Client: The target is a DUF2158 domain-containing protein from Aeromonas: MTIYRFCSSGDVVTLHSGGHKMTVKSVDYAEQSPDAERVNVCCVWFNEALGGQPIEYTFQRELLNLVGDESPYARSHIRFTLGQVVKLRSGGPSMTIAGFERTGDIRGYFCVWLDEHNRDPLTCVFQADCLEAVPEA

The starting design is a 77-residue minibinder: HNEDDEILTPKEVRKFFILVHKVHQTEKRKLDAGLLSDDVIDLYFEIMEKVYEQAKGDKPFRKSHFKTLEELLELLQ

The two are predicted to dock like this:
Amino acid sequence: MTIYRFCSSGDVVTLHSGGHKMTVKSVDYAEQSPDAERVNVCCVWFNEALGGQPIEYTFQRELLNLVGDESPYARSHIRFTLGQVVKLRSGGPSMTIAGFERTGDIRGYFCVWLDEHNRDPLTCVFQADCLEAVPEA
Amino acid sequence: HNEDDEILTPKEVRKFFILVHKVHQTEKRKLDAGLLSDDVIDLYFEIMEKVYEQAKGDKPFRKSHFKTLEELLELLQ
């Protein structure tokens, strides 16, 4: 069993081969099977060259490299307000906070943006751990 | 070499990471619900920072450091 660094929501990762930086959305340690060695990491990222909605895919932890060594939780206390500009920690378009979800255990922020090739607004819900503020001009 | 400060096995490290993950999920839900005091929030962030610093510089996980982190996690309980 190989030891990999602790990984949690808000971390930024890449595949060992490189490529797009991805934001960790969630981690599943297969807690129902404590002897299981599999750790599943749900990742989300934007392909800025193509625009559109973010891509989501689940990888085994062993396929991923953590980018940097800072805890994402030093920033997880930051609350976002209506109209605030944010982006995924892994990069992508700047988005505007349009509200938040009240339905679940974890708060989700409604994010809105326009891409250059699409006149309709795009929207997605992200938890705060996945986001970082974009400094305002 | 200090025999009391043994290096953790991969299985022991995994058990520790599962514990950290469980505590983190609980504290994240409480934080989102506004149920945590400032002191608890500060402790939670401090523990998570220490967990991330453990892997820095290619240092092995040692039992003494692991026990220190476990004690801090118990303060959140």
């Amino acid at each position: 069993m190989t030891i990999y660094r602790f990984c949690s929501s808000g971390d930024v990762v890449t595949l060992h081969s490189g490529g797009h930086k991805m934001t960790v959305k969630s981690v599943d340690y297969a807690e129902q099977s404590p002897d299981a060695e599999r750790v599943n990491v749900c990742c989300v990222w934007f392909n800025e060259a193509l625009g559109g909605q973010p891509i989501e895919y689940t990888f085994q932890r062993e396929l991923l490299n953590l980018v940097g060594d800072e805890s994402p939780y030093a920033r997880s206390h930051i609350r976002f307000t209506l109209g605030q500009v944010v982006k995924l920690r892994s990069g992508g378009p700047s988005m505007t906070i349009a509200g938040f979800e009240r339905t679940g255990d974890i708060r989700g922020y409604f994010c809105v943006w326009l891409d250059e090739h699409n006149r309709d607004p795009l929207t997605c819900v992200f938890q705060a751990d996945c986001l970082e503020a974009v400094p305002e001009a | 070499h200090n025999e009391d400060d043994e290096i953790l096995t991969p299985k022991e490290v995994r058990k520790f990471f599962i514990l950290v993950h469980k505590v983190h999920q609980t504290e994240k839900r409480k934080l989102d619900a506004g149920l945590l005091s400032d002191d608890v929030i500060d402790l939670y962030f401090e523990i998570m920072e220490k967990v991330y610093e453990q892997a820095k510089g290619d240092k092995p996980f040692r039992k003494s450091h692991f026990k220190t982190l476990e004690e801090l996690l118990e303060l959140l309980q």

Where does it sit?

Consultant: Its first two helices lie across target loops bearing Phe6 and Tyr73, between a strand carrying Tyr29 and a region around Arg79 and Arg107. All structures and binding effects here come from computation, not measurement. Each trial mutates the incumbent, the best binder so far.

Client: What about aspartate in place of Leu31, isoleucine in place of Asp32, serine in place of Phe45 and tryptophan in place of Glu49?

Consultant: Together they are predicted to impair binding. Asp31 pairs with target Arg79, but Ile32 cannot hydrogen-bond to the target's Arg107 backbone, and Ser45 only grazes target Tyr73. Those losses may outweigh the gain.

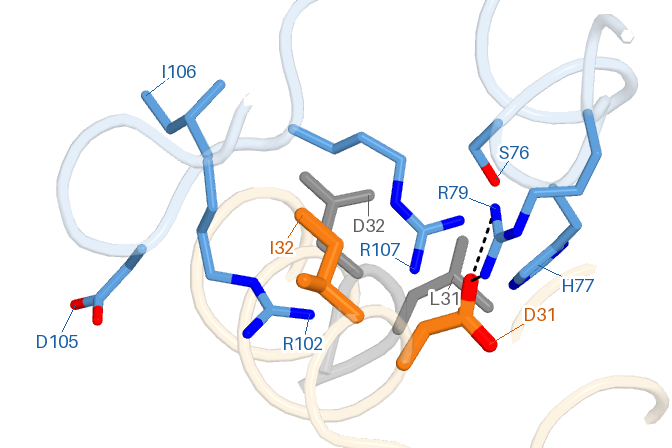
Isoleucine at 32 and aspartate at 31 near target Arg79 and Arg107, with old side chains gray, new ones orange and target residues blue. Dashes in these pictures mark polar contacts in a single prediction; a bond that most other predictions lack is treated as absent in the text.

Client: Aspartate in place of Tyr44, on helix 2?

Consultant: This is predicted to diminish binding. Asp44 hydrogen-bonds to target Tyr73, which the tyrosine only brushed, but binder His24 loses its own bond there, perhaps a poor exchange.

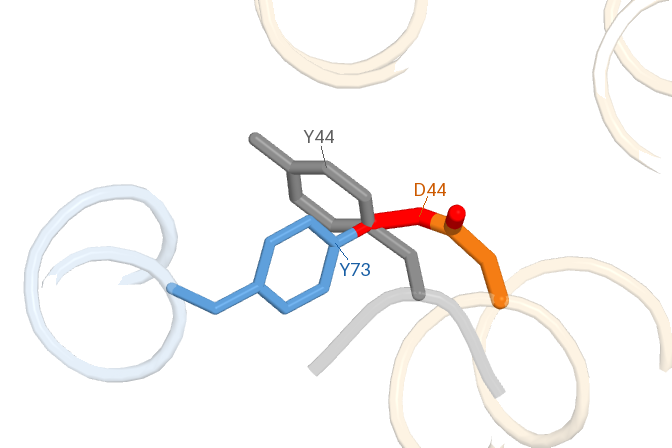
Aspartate at 44 beside target Tyr73.

Client: Histidine in place of Tyr52, with proline in place of Phe61?

Consultant: The pair is predicted to improve binding and becomes the incumbent. His52 gives up hydrogen bonds to target Ser8 and Asp11, bonding instead to the Asp69 backbone and resting against Ser71 and Tyr73. The binder's loop residue Pro61 has no lasting contact, but either mutation could be responsible.

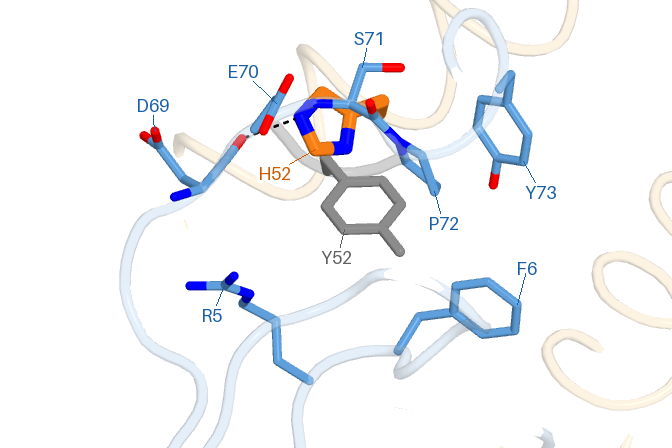
Histidine at 52 near target Asp69, Ser71 and Tyr73.

Client: Asparagine in place of Asp32, and tyrosine back in place of His52?

Consultant: Binding is predicted to diminish. Tyr52 touches more of the target's loop, but neutral Asn32 reduces a salt bridge with target Arg79 to a hydrogen bond, which may be the cost.

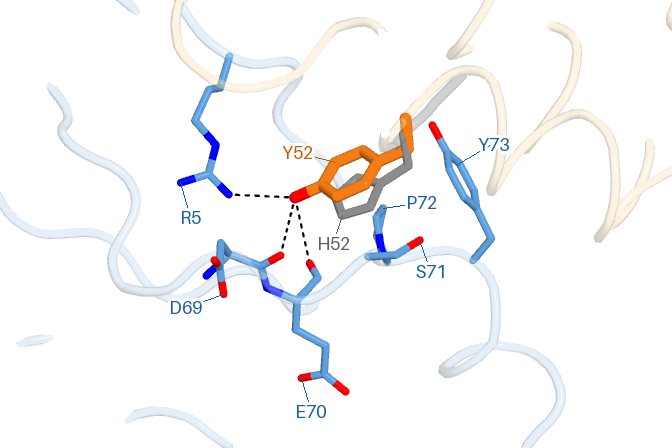
Tyrosine at 52 along target Asp69 to Tyr73.

Client: Histidine in place of Phe45?

Consultant: It is predicted to impair binding. The new ring hydrogen-bonds to target His77 but leaves Tyr73. As serine here also belongs to a losing variant, this patch probably prefers a large nonpolar side chain.

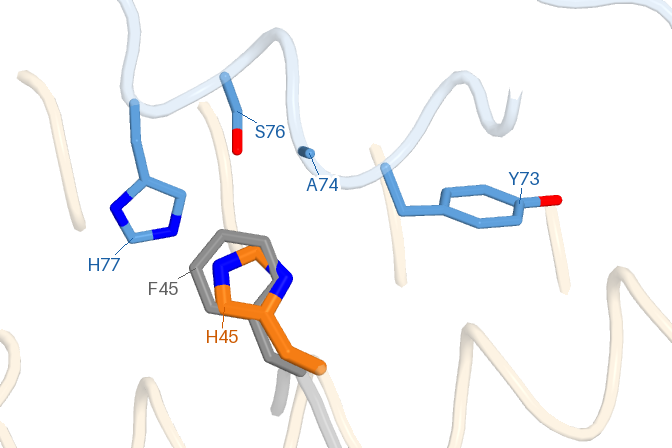
Histidine at 45 near target Tyr73, Ala74 and His77.

Client: Glycine in place of Phe17, in helix 1?

Consultant: That is predicted to boost binding and is kept. The ring's packing against target Phe6 and Tyr29 goes, but the glycine backbone hydrogen-bonds to Tyr29, and binder Val13 reaches target Thr2, Tyr4 and Phe6. Removing bulk may let the helix settle closer.

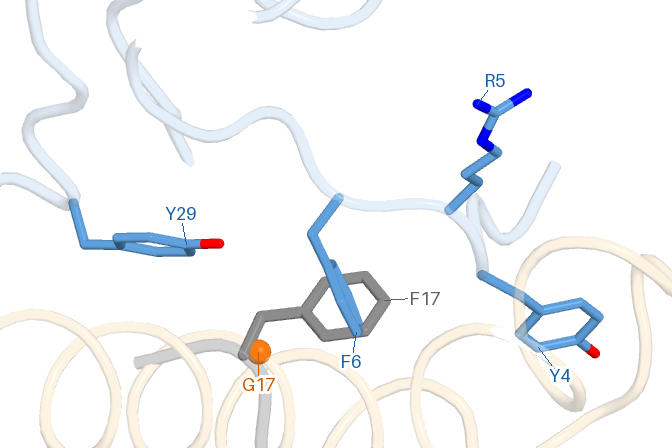
Glycine at 17 near target Phe6 and Tyr29.

Client: Tryptophan in place of Met48, and arginine in place of His52?

Consultant: These are predicted to impair binding severely, leaving no reliable model of the complex. Met48 lies against target Tyr73 in the incumbent, so crowding is possible, though unconfirmed.

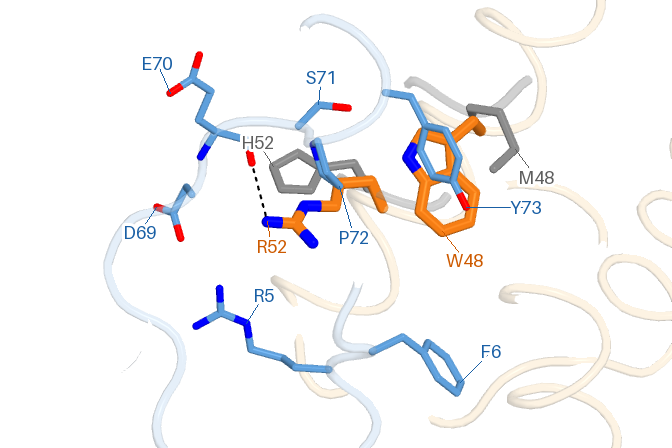
Tryptophan at 48 and arginine at 52 near target Asp69 to Tyr73.

Client: Tyrosine in place of Arg14, and tryptophan in place of His52?

Consultant: Predicted binding is essentially unchanged, so the incumbent stays. Tyr14 trades some of arginine's hydrogen bonds to the target backbone for packing on Tyr29 and Val39. Trp52 spreads over the target's loop but loses the Asp69 bond. Gains and losses may cancel.

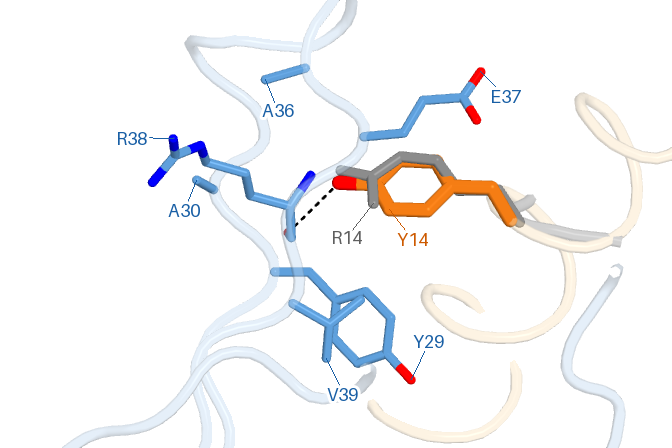
Tyrosine at 14 near target Tyr29, Glu37 and Val39.

Client: Asparagine in place of His24, and leucine in place of Gln54?

Consultant: They are predicted to diminish binding sharply. Asn24 still touches target Tyr73, and Leu54 meets target Phe6 as binder Val13 loses it. The contacts don't explain so large a drop.

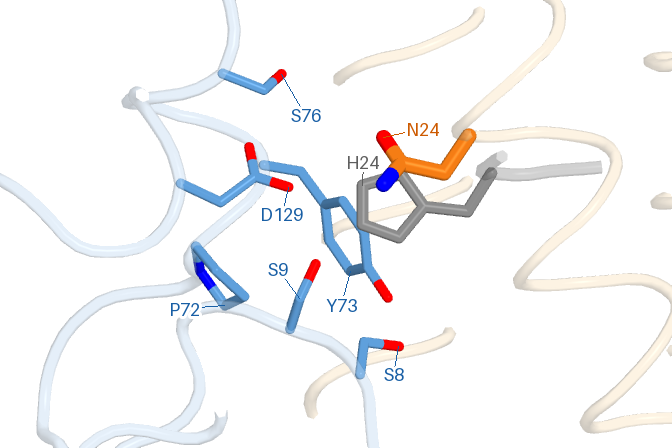
Asparagine at 24 near target Ser8 and Tyr73.

Client: Phenylalanine in place of both Arg14 and Leu31, glycine in place of Ala55, and lysine in place of Ser64?

Consultant: The set is predicted to boost binding, and all of it carries forward. Phe14 exchanges hydrogen bonds for broad packing on target Tyr29, Glu31 and Glu37 to Val39. Phe31 extends from target His77 to Arg79, whose flat charged group suits an aromatic face. Gly55 hardly reaches the target and Lys64 has no stable contact. The rings plausibly help, but neither is tested alone.

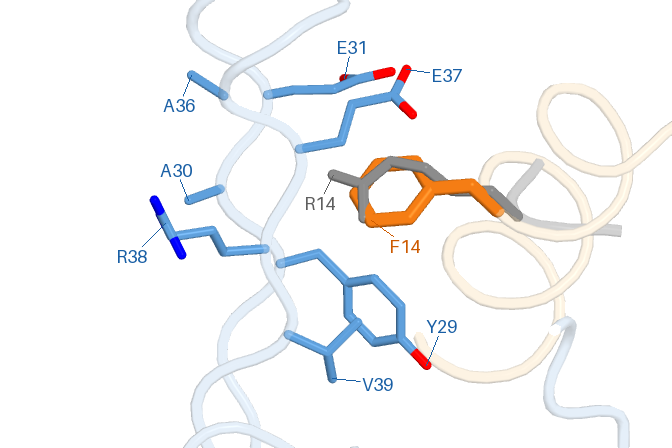
Phenylalanine at 14 among target Tyr29, Glu31, Glu37 and Val39.

Client: Phenylalanine in place of Ile41?

Consultant: Binding is predicted to stay about level, and it is not kept. The ring adds target Ala74 to its His77 contact, but binder Phe45 loses His77, so the two may compete for one surface.

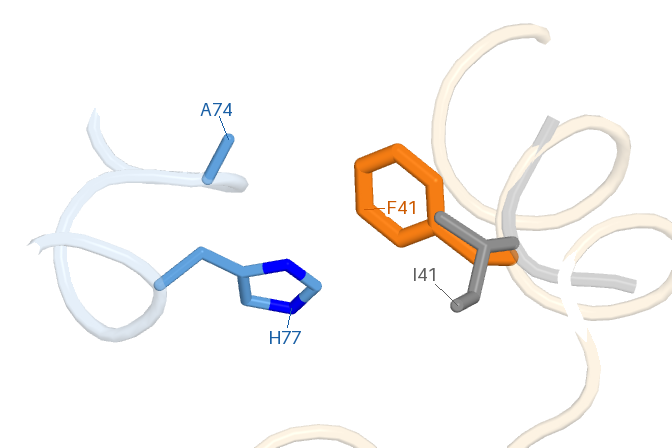
Phenylalanine at 41 beside target Ala74 and His77.

Client: Methionine in place of Gln25, asparagine in place of Phe31, glutamate in place of Asp32 and histidine in place of Tyr44?

Consultant: This combination is predicted to impair binding greatly. Asn31 hydrogen-bonds to target His77 but abandons Arg79, while Glu32 stays paired with target Arg79 and Arg107 but loses Arg102. Keeping the negative charge is apparently not enough to protect this variant.

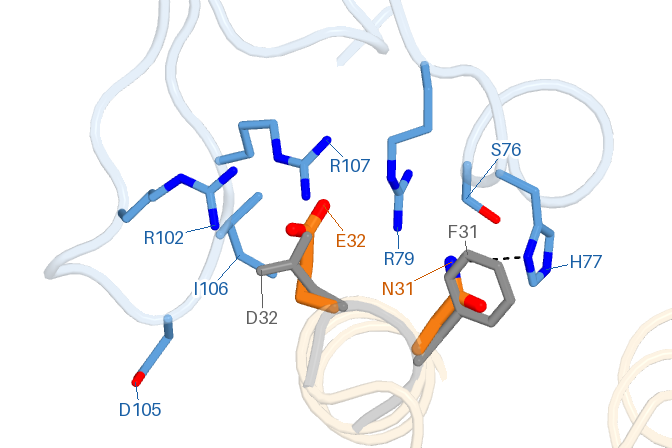
Glutamate at 32 and asparagine at 31 near target His77, Arg79, Arg102 and Arg107.

Client: Tyrosine in place of both Phe14 and Asp32, lysine in place of Met48, and glutamine in place of Gly55?

Consultant: They are predicted to diminish binding drastically, with no trustworthy placement. Tyrosine at 14 appears in an earlier neutral variant, so losing Asp32's charge or putting a charge beside target Tyr73 seems more suspect.

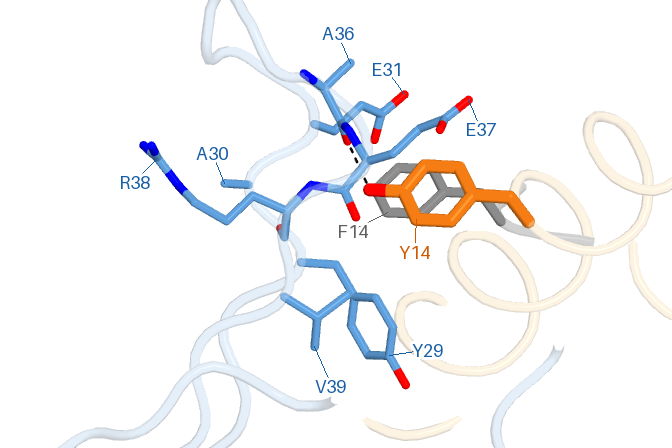
Tyrosine at 14 near target Tyr29 and Glu37 to Val39.

Client: Asparagine in place of His21?

Consultant: It is predicted to leave binding much the same, so His21 stays. Asn21 keeps contact with target Tyr29 but loses the hydrogen bond to the Val27 backbone, suggesting that bond is dispensable.

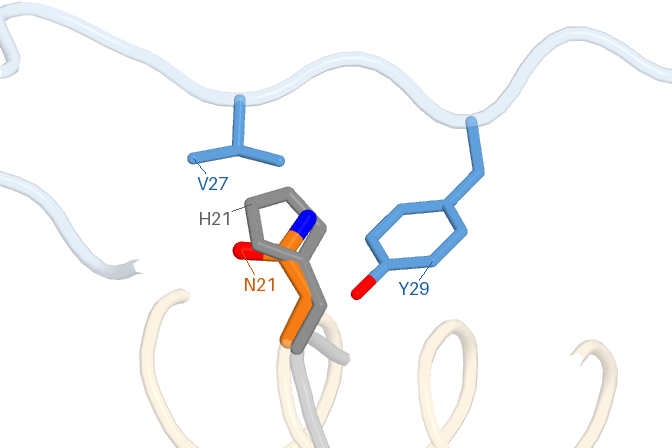
Asparagine at 21 near target Val27 and Tyr29.

Client: Leucine in place of both Lys11 and Lys59, arginine in place of Gln25, and tyrosine in place of Phe31?

Consultant: The group is predicted to impair binding heavily, and its position on the target becomes uncertain. Of the residues replaced, only Phe31 makes substantial contact, but the cause is unresolved.

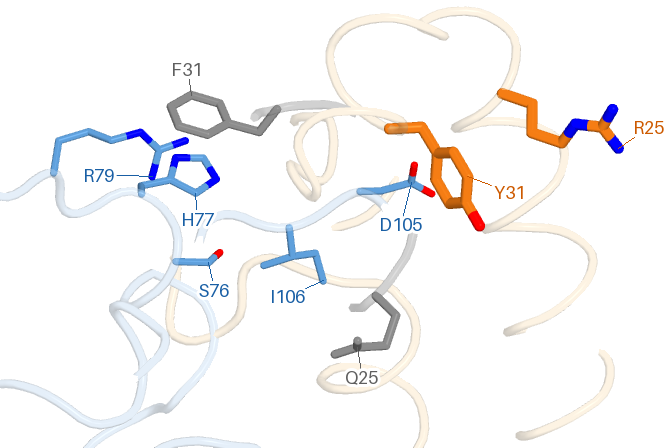
Tyrosine at 31 and arginine at 25, laid onto the incumbent's pose near target His77, Arg79 and Ile106.

Client: Glutamate in place of Ala33?

Consultant: This alone is predicted to diminish binding steeply, with no dependable bound structure. Ala33 has no consistent target contact, so the interface offers no explanation.

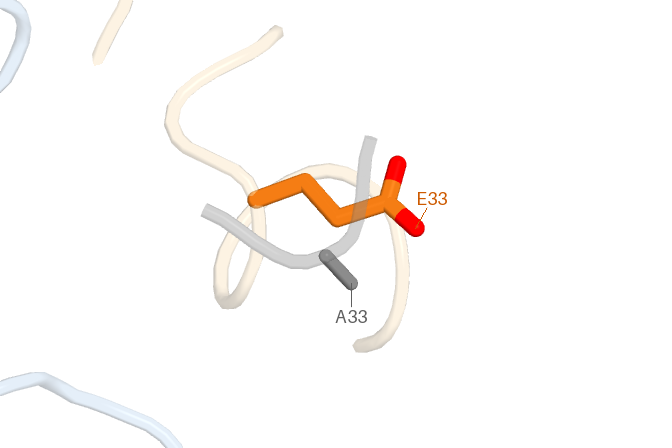
Glutamate at 33, laid onto the incumbent's pose, with no target residue close enough to draw.

Client: Lysine in place of Ile18?

Consultant: Predicted binding hardly shifts, so Ile18 remains. Lysine still lies against target Tyr29 and turns packing on target Glu31 into a salt bridge, apparently an even trade.

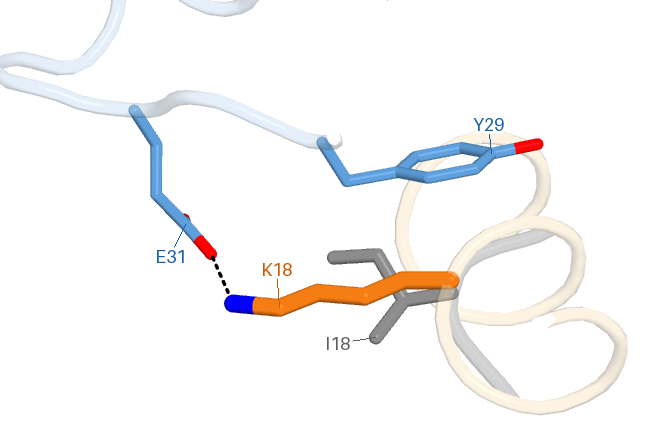
Lysine at 18 beside target Tyr29 and Glu31.

Client: Alanine in place of Glu27, tyrosine in place of Arg29, asparagine in place of Asp32 and glutamate in place of Gly55?

Consultant: These are predicted to impair binding. Ala27 loses a hydrogen bond to target His77, the new tyrosine cannot form a salt bridge with target Asp105, and Asn32 lets go of the target's arginines. Glu55's new bond to target Tyr73 seemingly cannot compensate.

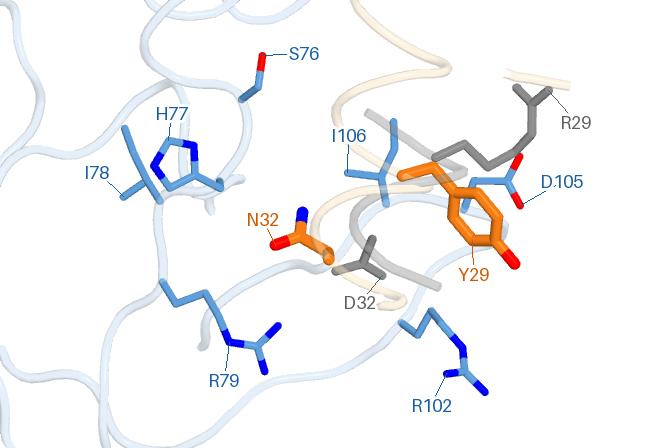
Asparagine at 32 and tyrosine at 29 near target Arg79, Arg102 and Asp105.

Client: Which design is best overall?

Consultant: The incumbent carrying Phe14, Gly17, Phe31, His52, Gly55, Pro61 and Lys64. Its interface is modelled with confidence, and the mutations together are predicted to improve binding greatly over the start: HNEDDEILTPKEVFKFGILVHKVHQTEKRKFDAGLLSDDVIDLYFEIMEKVHEQGKGDKPPRKKHFKTLEELLELLQ

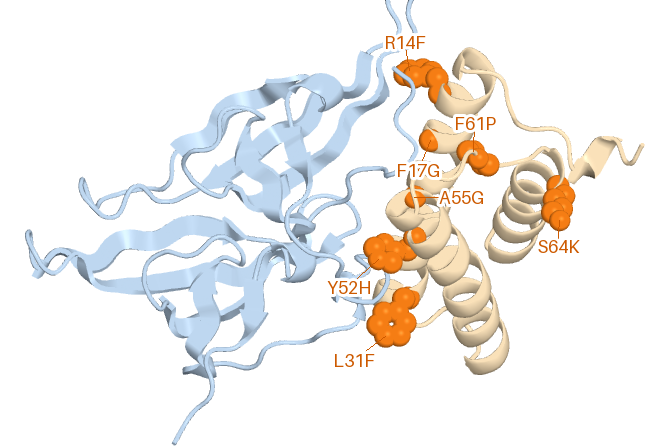
The final complex, target pale blue and binder pale orange, with side chains that differ from the start as orange spheres.

Client: What does this target want from a binder?

Consultant: On helix 1, the predictions favor glycine at 17, with phenylalanine at 14 beside target Tyr29 and at 31 against target His77 and Arg79. They favor aspartate at 32, facing target Arg79, Arg102 and Arg107; every variant replacing it loses, though always with other mutations. Binder Lys28 and Arg29 supply positive charges opposite target Asp129 and Asp105.

On helix 2, they favor Tyr44, Phe45 and Met48 around target Tyr73, with His52 bonding to the target's Asp69 backbone. Binder positions 18, 21 and 41 tolerate the substitutions tried. The predictions argue against phenylalanine at 17, glutamate at 33, and trading the rings at 44 or 45 for more polar side chains, even when that gains a hydrogen bond.